# Design review: a nanobody against the tRNA-binding domain of phenylalanine–tRNA ligase

Target sequence: RTWAAGVVVGRVLEREQHPNADRLSVCQVEIGQAEPVTIVCGASNVRADIWVAVATLGSYLPCIDLKLKPTKLRGVRSEGMICSLSELGLTKESEGIHIFPEDAGLQAGQPVG

Starting nanobody: EVQLVESGGGLVQPGGSLRLSCAASGWSFSKYGMYWVRQAPGKGLEWVSEISPDGSSTKYPQSVRGRFTISRDNAKNTLYLQMNSLRPEDTAVYYCAKGYYVGNVFVLDDDLDVRGQGTLVTVSS

Structure prediction before any mutation:
Amino acid sequence: RTWAAGVVVGRVLEREQHPNADRLSVCQVEIGQAEPVTIVCGASNVRADIWVAVATLGSYLPCIDLKLKPTKLRGVRSEGMICSLSELGLTKESEGIHIFPEDAGLQAGQPVG
Amino acid sequence: EVQLVESGGGLVQPGGSLRLSCAASGWSFSKYGMYWVRQAPGKGLEWVSEISPDGSSTKYPQSVRGRFTISRDNAKNTLYLQMNSLRPEDTAVYYCAKGYYVGNVFVLDDDLDVRGQGTLVTVSS
Repeated sequence: RTWAAGVVVGRVLEREQHPNADRLSVCQVEIGQAEPVTIVCGASNVRADIWVAVATLGSYLPCIDLKLKPTKLRGVRSEGMICSLSELGLTKESEGIHIFPEDAGLQAGQPVG
Repeated sequence: EVQLVESGGGLVQPGGSLRLSCAASGWSFSKYGMYWVRQAPGKGLEWVSEISPDGSSTKYPQSVRGRFTISRDNAKNTLYLQMNSLRPEDTAVYYCAKGYYVGNVFVLDDDLDVRGQGTLVTVSS
């Protein structure tokens, strides 16, 4: 019923091509903490200035059996995961990450779900 | 506890073949992409192959394409690497590694936090 603890709304502030991996993006994401976090993302639809669902460090996503921890990926430290609906267990399949509507009154750090 | 155990390495002549196995336990094996990596004497780690969770997508660097085939048997929690047409430059310790999930894709994490002890392949006359 309640999603894995630690999945929150985030705002992607910046997106850059990963310097060492063509299929990855390096994102700066506001998640309601003192400073934005760096998240490496493999989705083709990630871009700056969107609202997303972020699994934060220490959360567990049972549908993909993943515990989030800080991980260095091709030289860049990733501090969370930007999620698709299927990764959150809300659909069987999804295309790319889930992007919330701009006019939904969202705030970085609020719980998803 | 997460464990990976590689086997099947050995001494083989150039042009020969070997099949490596990797027994996995301690997680939902079928939900994760898997990798083979290798480390030649005095060299850094080199990615050798990757396979998607259900086995439907495989990828190889140019150095091994057409000679190596990665596969998996999710019912047995086992990963395989069939190596054909072996060359002396394939001499290395081979490791299997669990992929790290990065939203829609799997990648090797830099520390290879989840890998086995390795199995030595020596290709020599």

The target was the tRNA-binding domain of the phenylalanine–tRNA ligase beta subunit from *Synechococcus elongatus*. Its site combined hydrophobic side chains (Leu24, Val40, Ile64, Leu66, Leu73), charged ones (Arg23, Asp65, Lys69, Glu87), and accessible backbone around Gly42 and from Lys72 to Gly75. The starting nanobody engaged it mainly through CDR3, with CDR1 beside target Asp65.

All structures and binding outcomes here were computed, and none was measured. Numbering is sequential along each chain, and residues below belong to the binder unless marked as the target's. Each trial modified the baseline, meaning the best design up to that point.

## CDR3 along the target's Val40 and Thr71 strands

Trial 1 put phenylalanine in place of Trp27, asparagine in place of Tyr32 and alanine in place of Val102. Predicted binding was about the same, and the baseline stayed. Phe27 grazed target Asp65, while Asn32 lost the hydrogen bonds to the target backbone at Ile64 and Asp65. Ala102 gave up packing against target Val40, Cys41 and Leu73 but kept its backbone bond to target Gly42. The contacts did not explain why these losses cost so little.

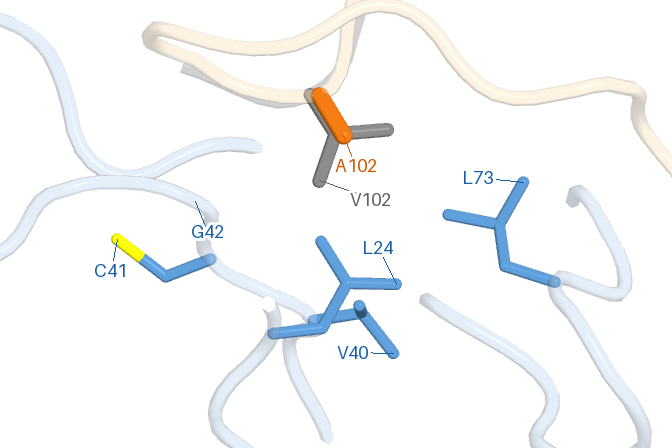
Alanine in place of Val102 near target Val40, Cys41 and Leu73, with the old side chain gray, the new one orange and target residues blue. Throughout, dashed lines are the polar contacts of just the one model drawn; the text follows the consensus of the predictions, so the two can differ.

With leucine in place of Val102, histidine in place of Gly103 and tryptophan in place of Asp110, trial 2 was expected to give a weaker binder. It could not be placed reliably, leaving its contacts unknown. Larger residues may have crowded the surface around target Gly42, or the loss of Asp110's hydrogen bonds to the target backbone at Arg74 and Gly75 may have mattered.

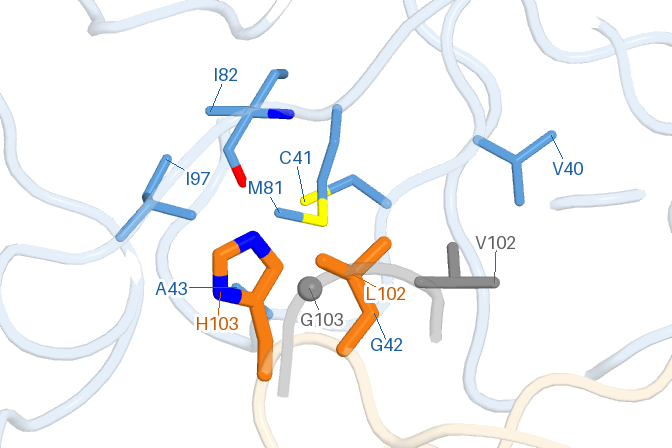
Histidine in place of Gly103 and leucine in place of Val102, overlaid on the baseline pose near target Val40, Gly42 and Ile82.

Trial 3 used phenylalanine in place of Val102, methionine in place of Asn104 and glutamine in place of Asp109, and was predicted to impair binding. Its pose was also uncertain. A ring may have fitted poorly where valine had rested against target Val40 and Cys41.

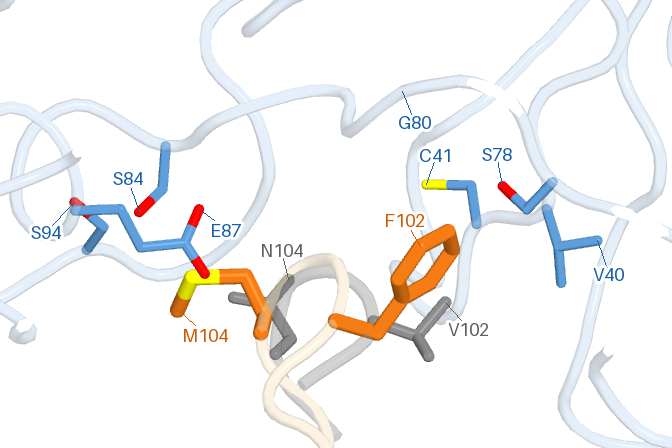
Phenylalanine in place of Val102 and methionine in place of Asn104, with target Val40, Cys41 and Glu87.

Leucine in place of both Tyr100 and Asp109, in trial 4, was expected to make a weaker binder. No dependable pose emerged. Both original residues had touched target Thr71, and leucine could not reproduce the tyrosine's hydrogen bonds to that residue and the target Lys69 backbone.

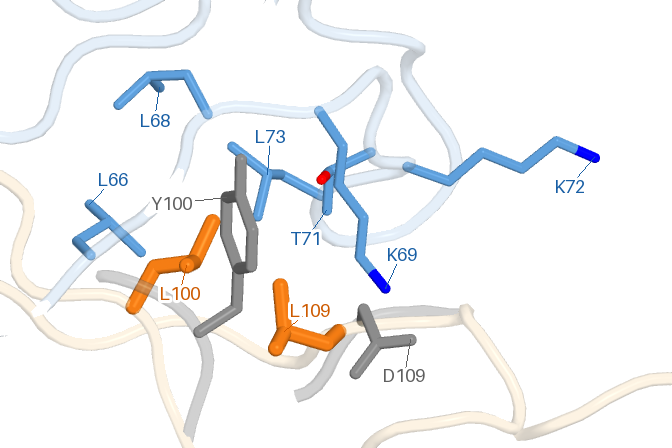
Leucine in place of Tyr100 and Asp109, with target Lys69, Thr71 and Leu73.

## The CDR3 tip near target Gly42 and Glu87

Trial 5 put asparagine in place of Gly103 and glycine in place of Asn104. The pair was predicted to improve binding greatly and entered the baseline. Where Gly103 had only brushed the surface, Asn103 packed against target Gly42 and Ala43 and hydrogen-bonded to target Glu87 and the target backbone at Gly42 and Ile82. An amide both donates and accepts hydrogen bonds, which probably suited this polar spot. Gly104 lost a backbone bond to target Glu87, though its flexibility may have helped the loop settle.

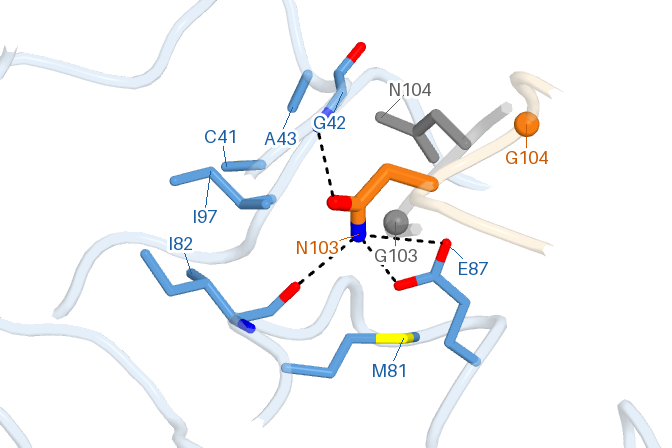
Asparagine in place of Gly103 and glycine in place of Asn104, with target Gly42, Ala43, Ile82 and Glu87.

In trial 6, asparagine in place of Tyr101, tyrosine in place of Val105 and tryptophan in place of Asp110 were predicted to impair binding. Asn101 lost tyrosine's packing against target Ile64 and Met81 and its hydrogen bond to target Glu87. Tyr105 touched target Arg23 but no longer target Leu24, and Trp110 lost its hold on the target's Lys72–Gly75 stretch. New CDR1 contacts apparently did not compensate.

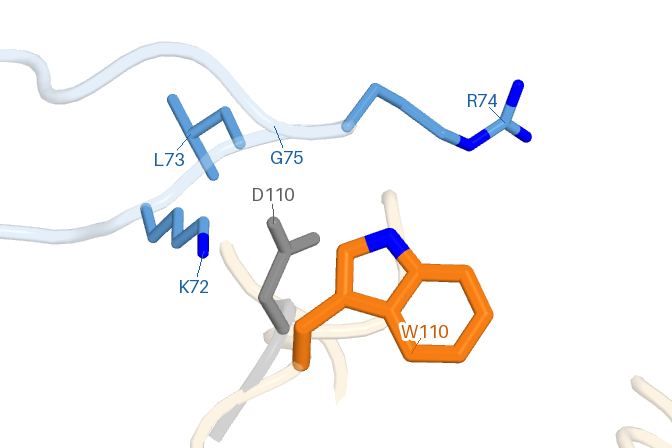
Tryptophan in place of Asp110, with target Lys72 through Gly75.

Trial 7 combined glycine in place of Asn103, isoleucine in place of Val105 and threonine in place of Asp109, and a much weaker binder was expected. Ile105 added packing against target Gly42, as did Thr109 against target Thr71, but the Asn103 network shrank to a backbone bond with target Ala43. Since Gly104 remained, this suggested that asparagine had driven the earlier gain, although no variant isolated it.

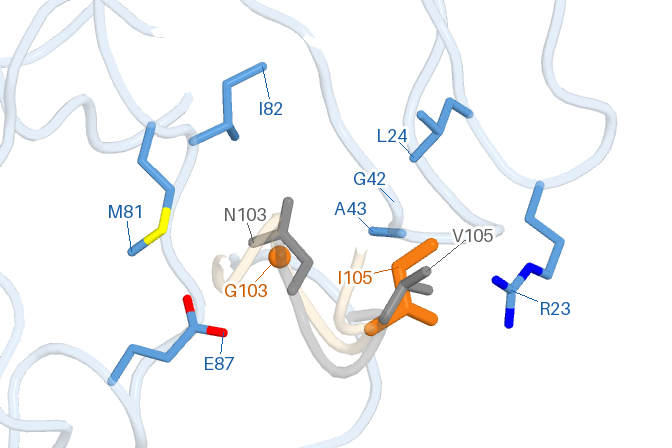
Glycine in place of Asn103 and isoleucine in place of Val105, with target Arg23, Leu24, Gly42 and Glu87.

## The CDR3 flanks and the target's Ile64–Gly75 stretch

Glycine in place of Tyr101 and isoleucine in place of Asp110 were predicted to impair binding severely in trial 8. The pose was unresolved. Glycine removed the ring that had lain against target Ile64 and Met81, and isoleucine had no polar group to offer the target backbone at Arg74 and Gly75.

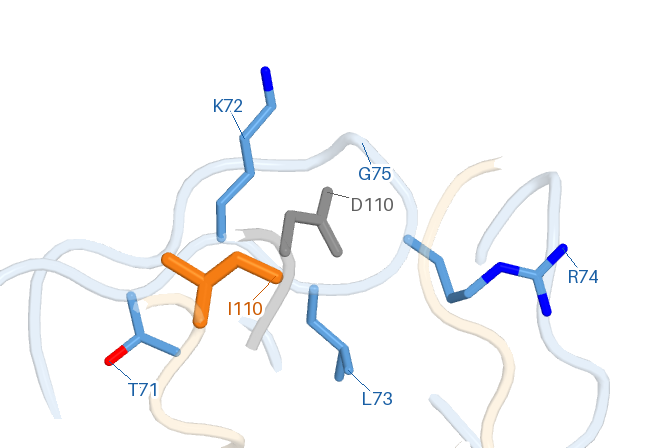
Isoleucine in place of Asp110, with target Thr71 through Gly75.

Trial 9 carried tyrosine in place of Trp27, glycine in place of Tyr100 and isoleucine in place of Asp110. This variant was expected to be a far weaker binder and had no trustworthy pose. Trp27 had scarcely met the target, so likelier causes were the loss of Asp110's hydrogen bonds and of Tyr100's packing against target Leu66, Thr71 and Leu73.

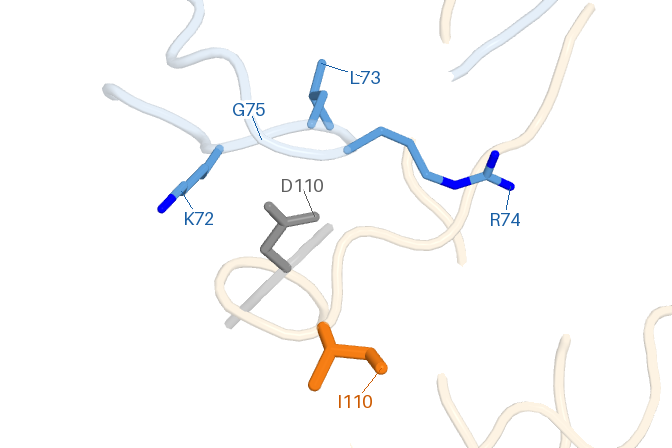
Isoleucine in place of Asp110, overlaid on the baseline pose beside target Lys72 through Gly75.

For trial 10, arginine in place of Tyr32, phenylalanine in place of Tyr100 and threonine in place of Asp110 were predicted to impair binding sharply. The complex could not be modelled with confidence. Each substitution altered a hydrogen-bonding residue, so the missing hydroxyl that had reached target Thr71 from Tyr100 was only one possible cause.

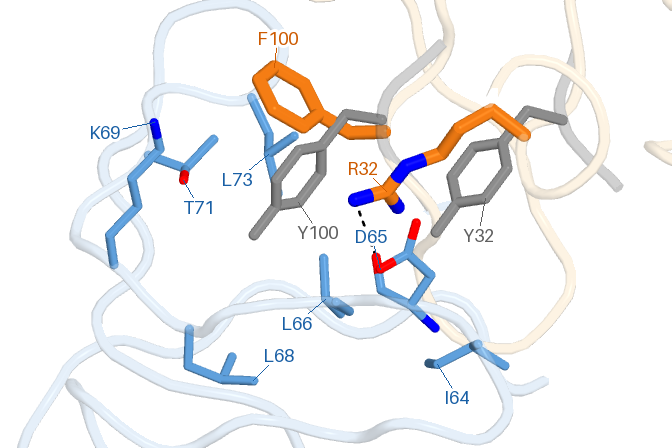
Phenylalanine in place of Tyr100 and arginine in place of Tyr32, with target Ile64, Asp65 and Thr71.

Trial 11 placed asparagine in place of both Tyr32 and Tyr101, with methionine in place of Asn103, and was expected to yield a much weaker binder. Its placement was uncertain. Methionine could not supply the amide's hydrogen bonds, and both tyrosines that had contacted target Ile64 were gone.

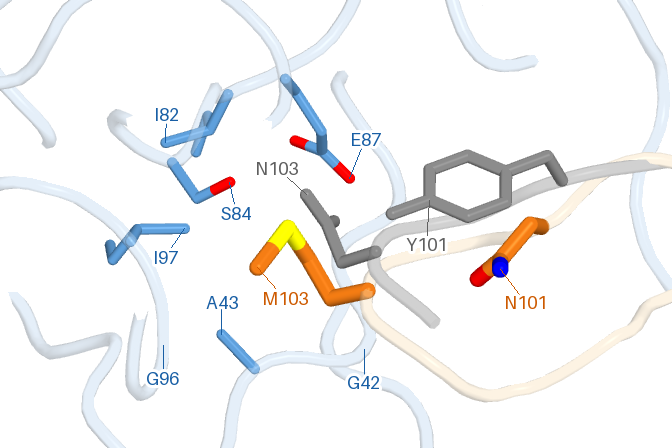
Methionine in place of Asn103 and asparagine in place of Tyr101, with target Gly42, Ile82 and Glu87.

Leucine in place of Val107 and phenylalanine in place of Asp110, in trial 12, were predicted to impair binding greatly. Again there was no reliable pose. Leucine was a conservative change beside target Leu73, making the lost carboxylate the more plausible cause.

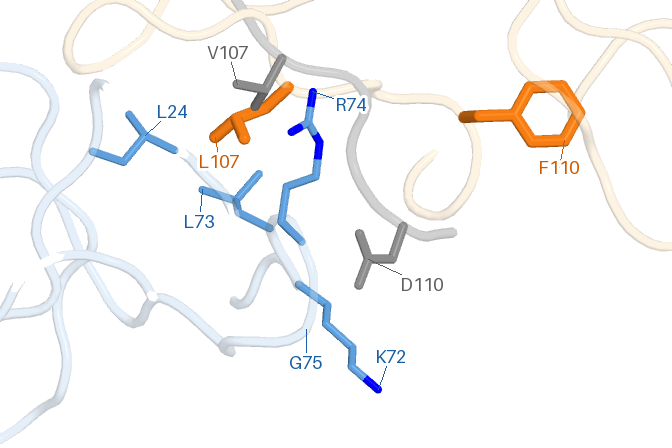
Phenylalanine in place of Asp110 and leucine in place of Val107, overlaid on the baseline pose near target Leu24, Leu73 and Arg74.

## Around target Lys69 and Glu87

Trial 13 introduced serine in place of Asn103 and lysine in place of Asp113, and a weaker binder was expected. Ser103 kept a hydrogen bond to the target Ile82 backbone but lost those to target Gly42 and Glu87, perhaps through shorter reach. Lys113 bonded to the target Pro70 backbone, but the charge reversal removed the salt bridge with target Lys69.

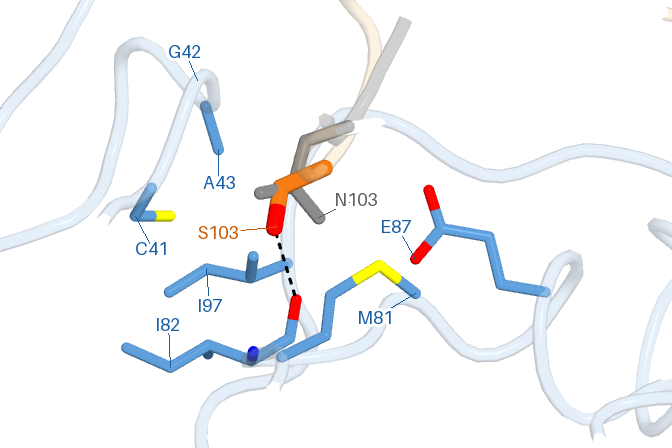
Serine in place of Asn103, with target Gly42, Ala43, Ile82 and Glu87.

In trial 14, tryptophan in place of Tyr100, arginine in place of Tyr101 and isoleucine in place of Val107 were predicted to improve binding, and all were carried forward. Trp100 lost the hydrogen bond to target Thr71 but kept tyrosine's packing and extended it to target Lys69. Arg101 retained only the contact with target Ile64, and position 107 shifted from target Leu73 to target Arg74. In CDR1, Ser28 gained a hydrogen bond to target Asp65, and Lys31 one to the target Cys63 backbone. The broader ring and CDR1 contacts may have outweighed the losses, but no single substitution could be credited.

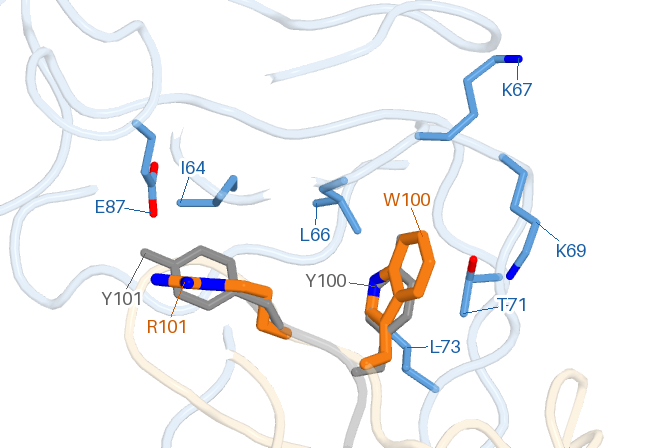
Tryptophan in place of Tyr100 and arginine in place of Tyr101, with target Ile64, Leu66, Lys69 and Thr71.

## CDR1 and the CDR3 contacts near target Val40 and Arg23

Trial 15 used arginine in place of Lys31, tryptophan in place of Phe106 and asparagine in place of Asp109. The variant was expected to be a far weaker binder, and its pose was doubtful. Lys31 had contacted target Cys63 and Ile64, while the other two had made little or no contact. The contacts did not account for so large a drop.

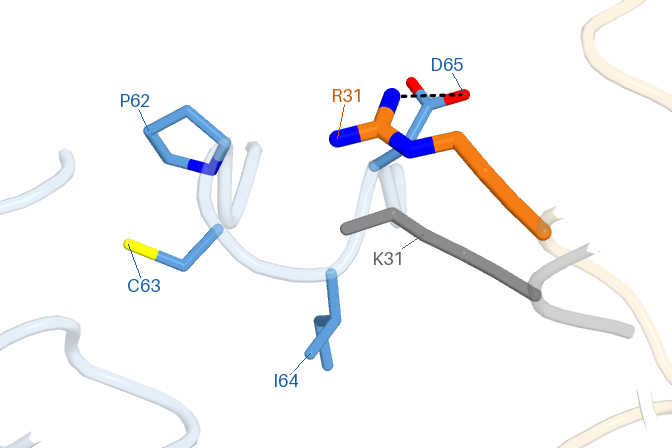
Arginine in place of Lys31, with target Pro62 through Asp65.

Histidine in place of Trp27, leucine in place of Lys31 and tryptophan in place of Val102 were predicted to impair binding in trial 16. His27 made no lasting contact, and Leu31 lost the bond to the target Cys63 backbone. Trp102 bonded to the target Val40 backbone and reached target Thr71, Leu73 and Met81, but left target Leu24. Tyr32 and Trp100 also lost packing, suggesting that the added bulk disturbed its neighbours.

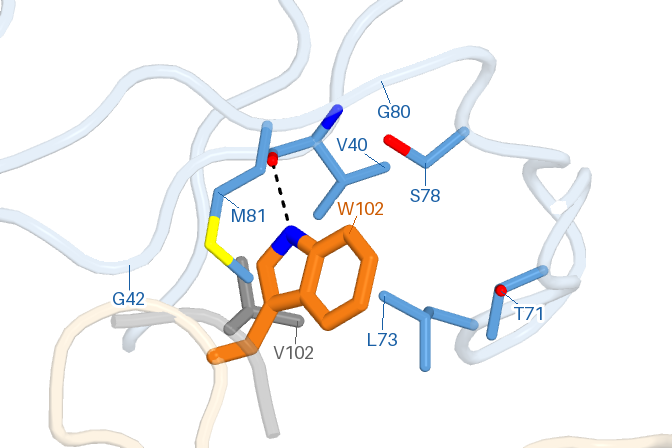
Tryptophan in place of Val102, with target Val40, Thr71, Leu73 and Met81.

With aspartate in place of Val105, valine in place of Ile107 and glutamine in place of Asp113, trial 17 was expected to give a weaker binder. Asp105 traded packing against target Arg23, Leu24 and Gly42 for a salt bridge with that arginine. Val107 lost contact with target Arg74, and Gln113 exchanged the salt bridge with target Lys69 for a bond to the target Pro70 backbone. The new ion pair apparently did not repay these losses.

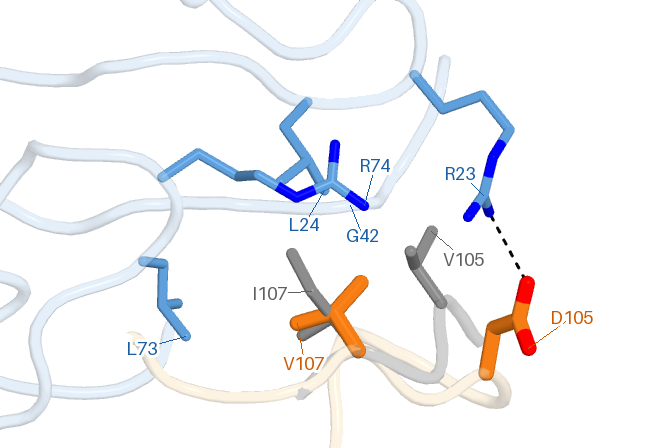
Aspartate in place of Val105 and valine in place of Ile107, with target Arg23, Leu24 and Arg74.

## The whole interface

The best design came from trial 14 and was expected to be a far stronger binder than the start. It differed by Trp100, Arg101, Asn103, Gly104 and Ile107.

Final nanobody: EVQLVESGGGLVQPGGSLRLSCAASGWSFSKYGMYWVRQAPGKGLEWVSEISPDGSSTKYPQSVRGRFTISRDNAKNTLYLQMNSLRPEDTAVYYCAKGWRVNGVFILDDDLDVRGQGTLVTVSS

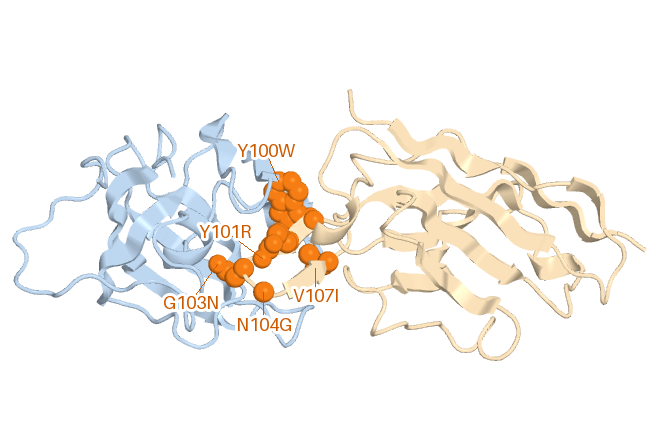
The final complex, with the target pale blue, the binder pale orange and side chains that differ from the start as orange spheres.

Because substitutions always came in groups, the preferences at each position remain inferences. The predictions favored polar side chains able to bond with the target backbone: asparagine at binder position 103, accompanied by Gly104, and aspartate at 110. They also favored a large aromatic at 100 over target Leu66 and Leu73, compact hydrophobic residues at 102, 105 and 107, and an acid at 113 facing target Lys69. Position 101 accommodated tyrosine or arginine against target Ile64, while Ser28, Lys31 and Tyr32 supplied hydrogen bonds along target Cys63 to Asp65.

The predictions disfavored every variant that replaced Asn103, Asp110, Asp113 or Lys31, enlarged Val102, or put a small residue at 100 or 101. Extra bulk or a new salt bridge did not improve predicted binding in variants that gave up those features.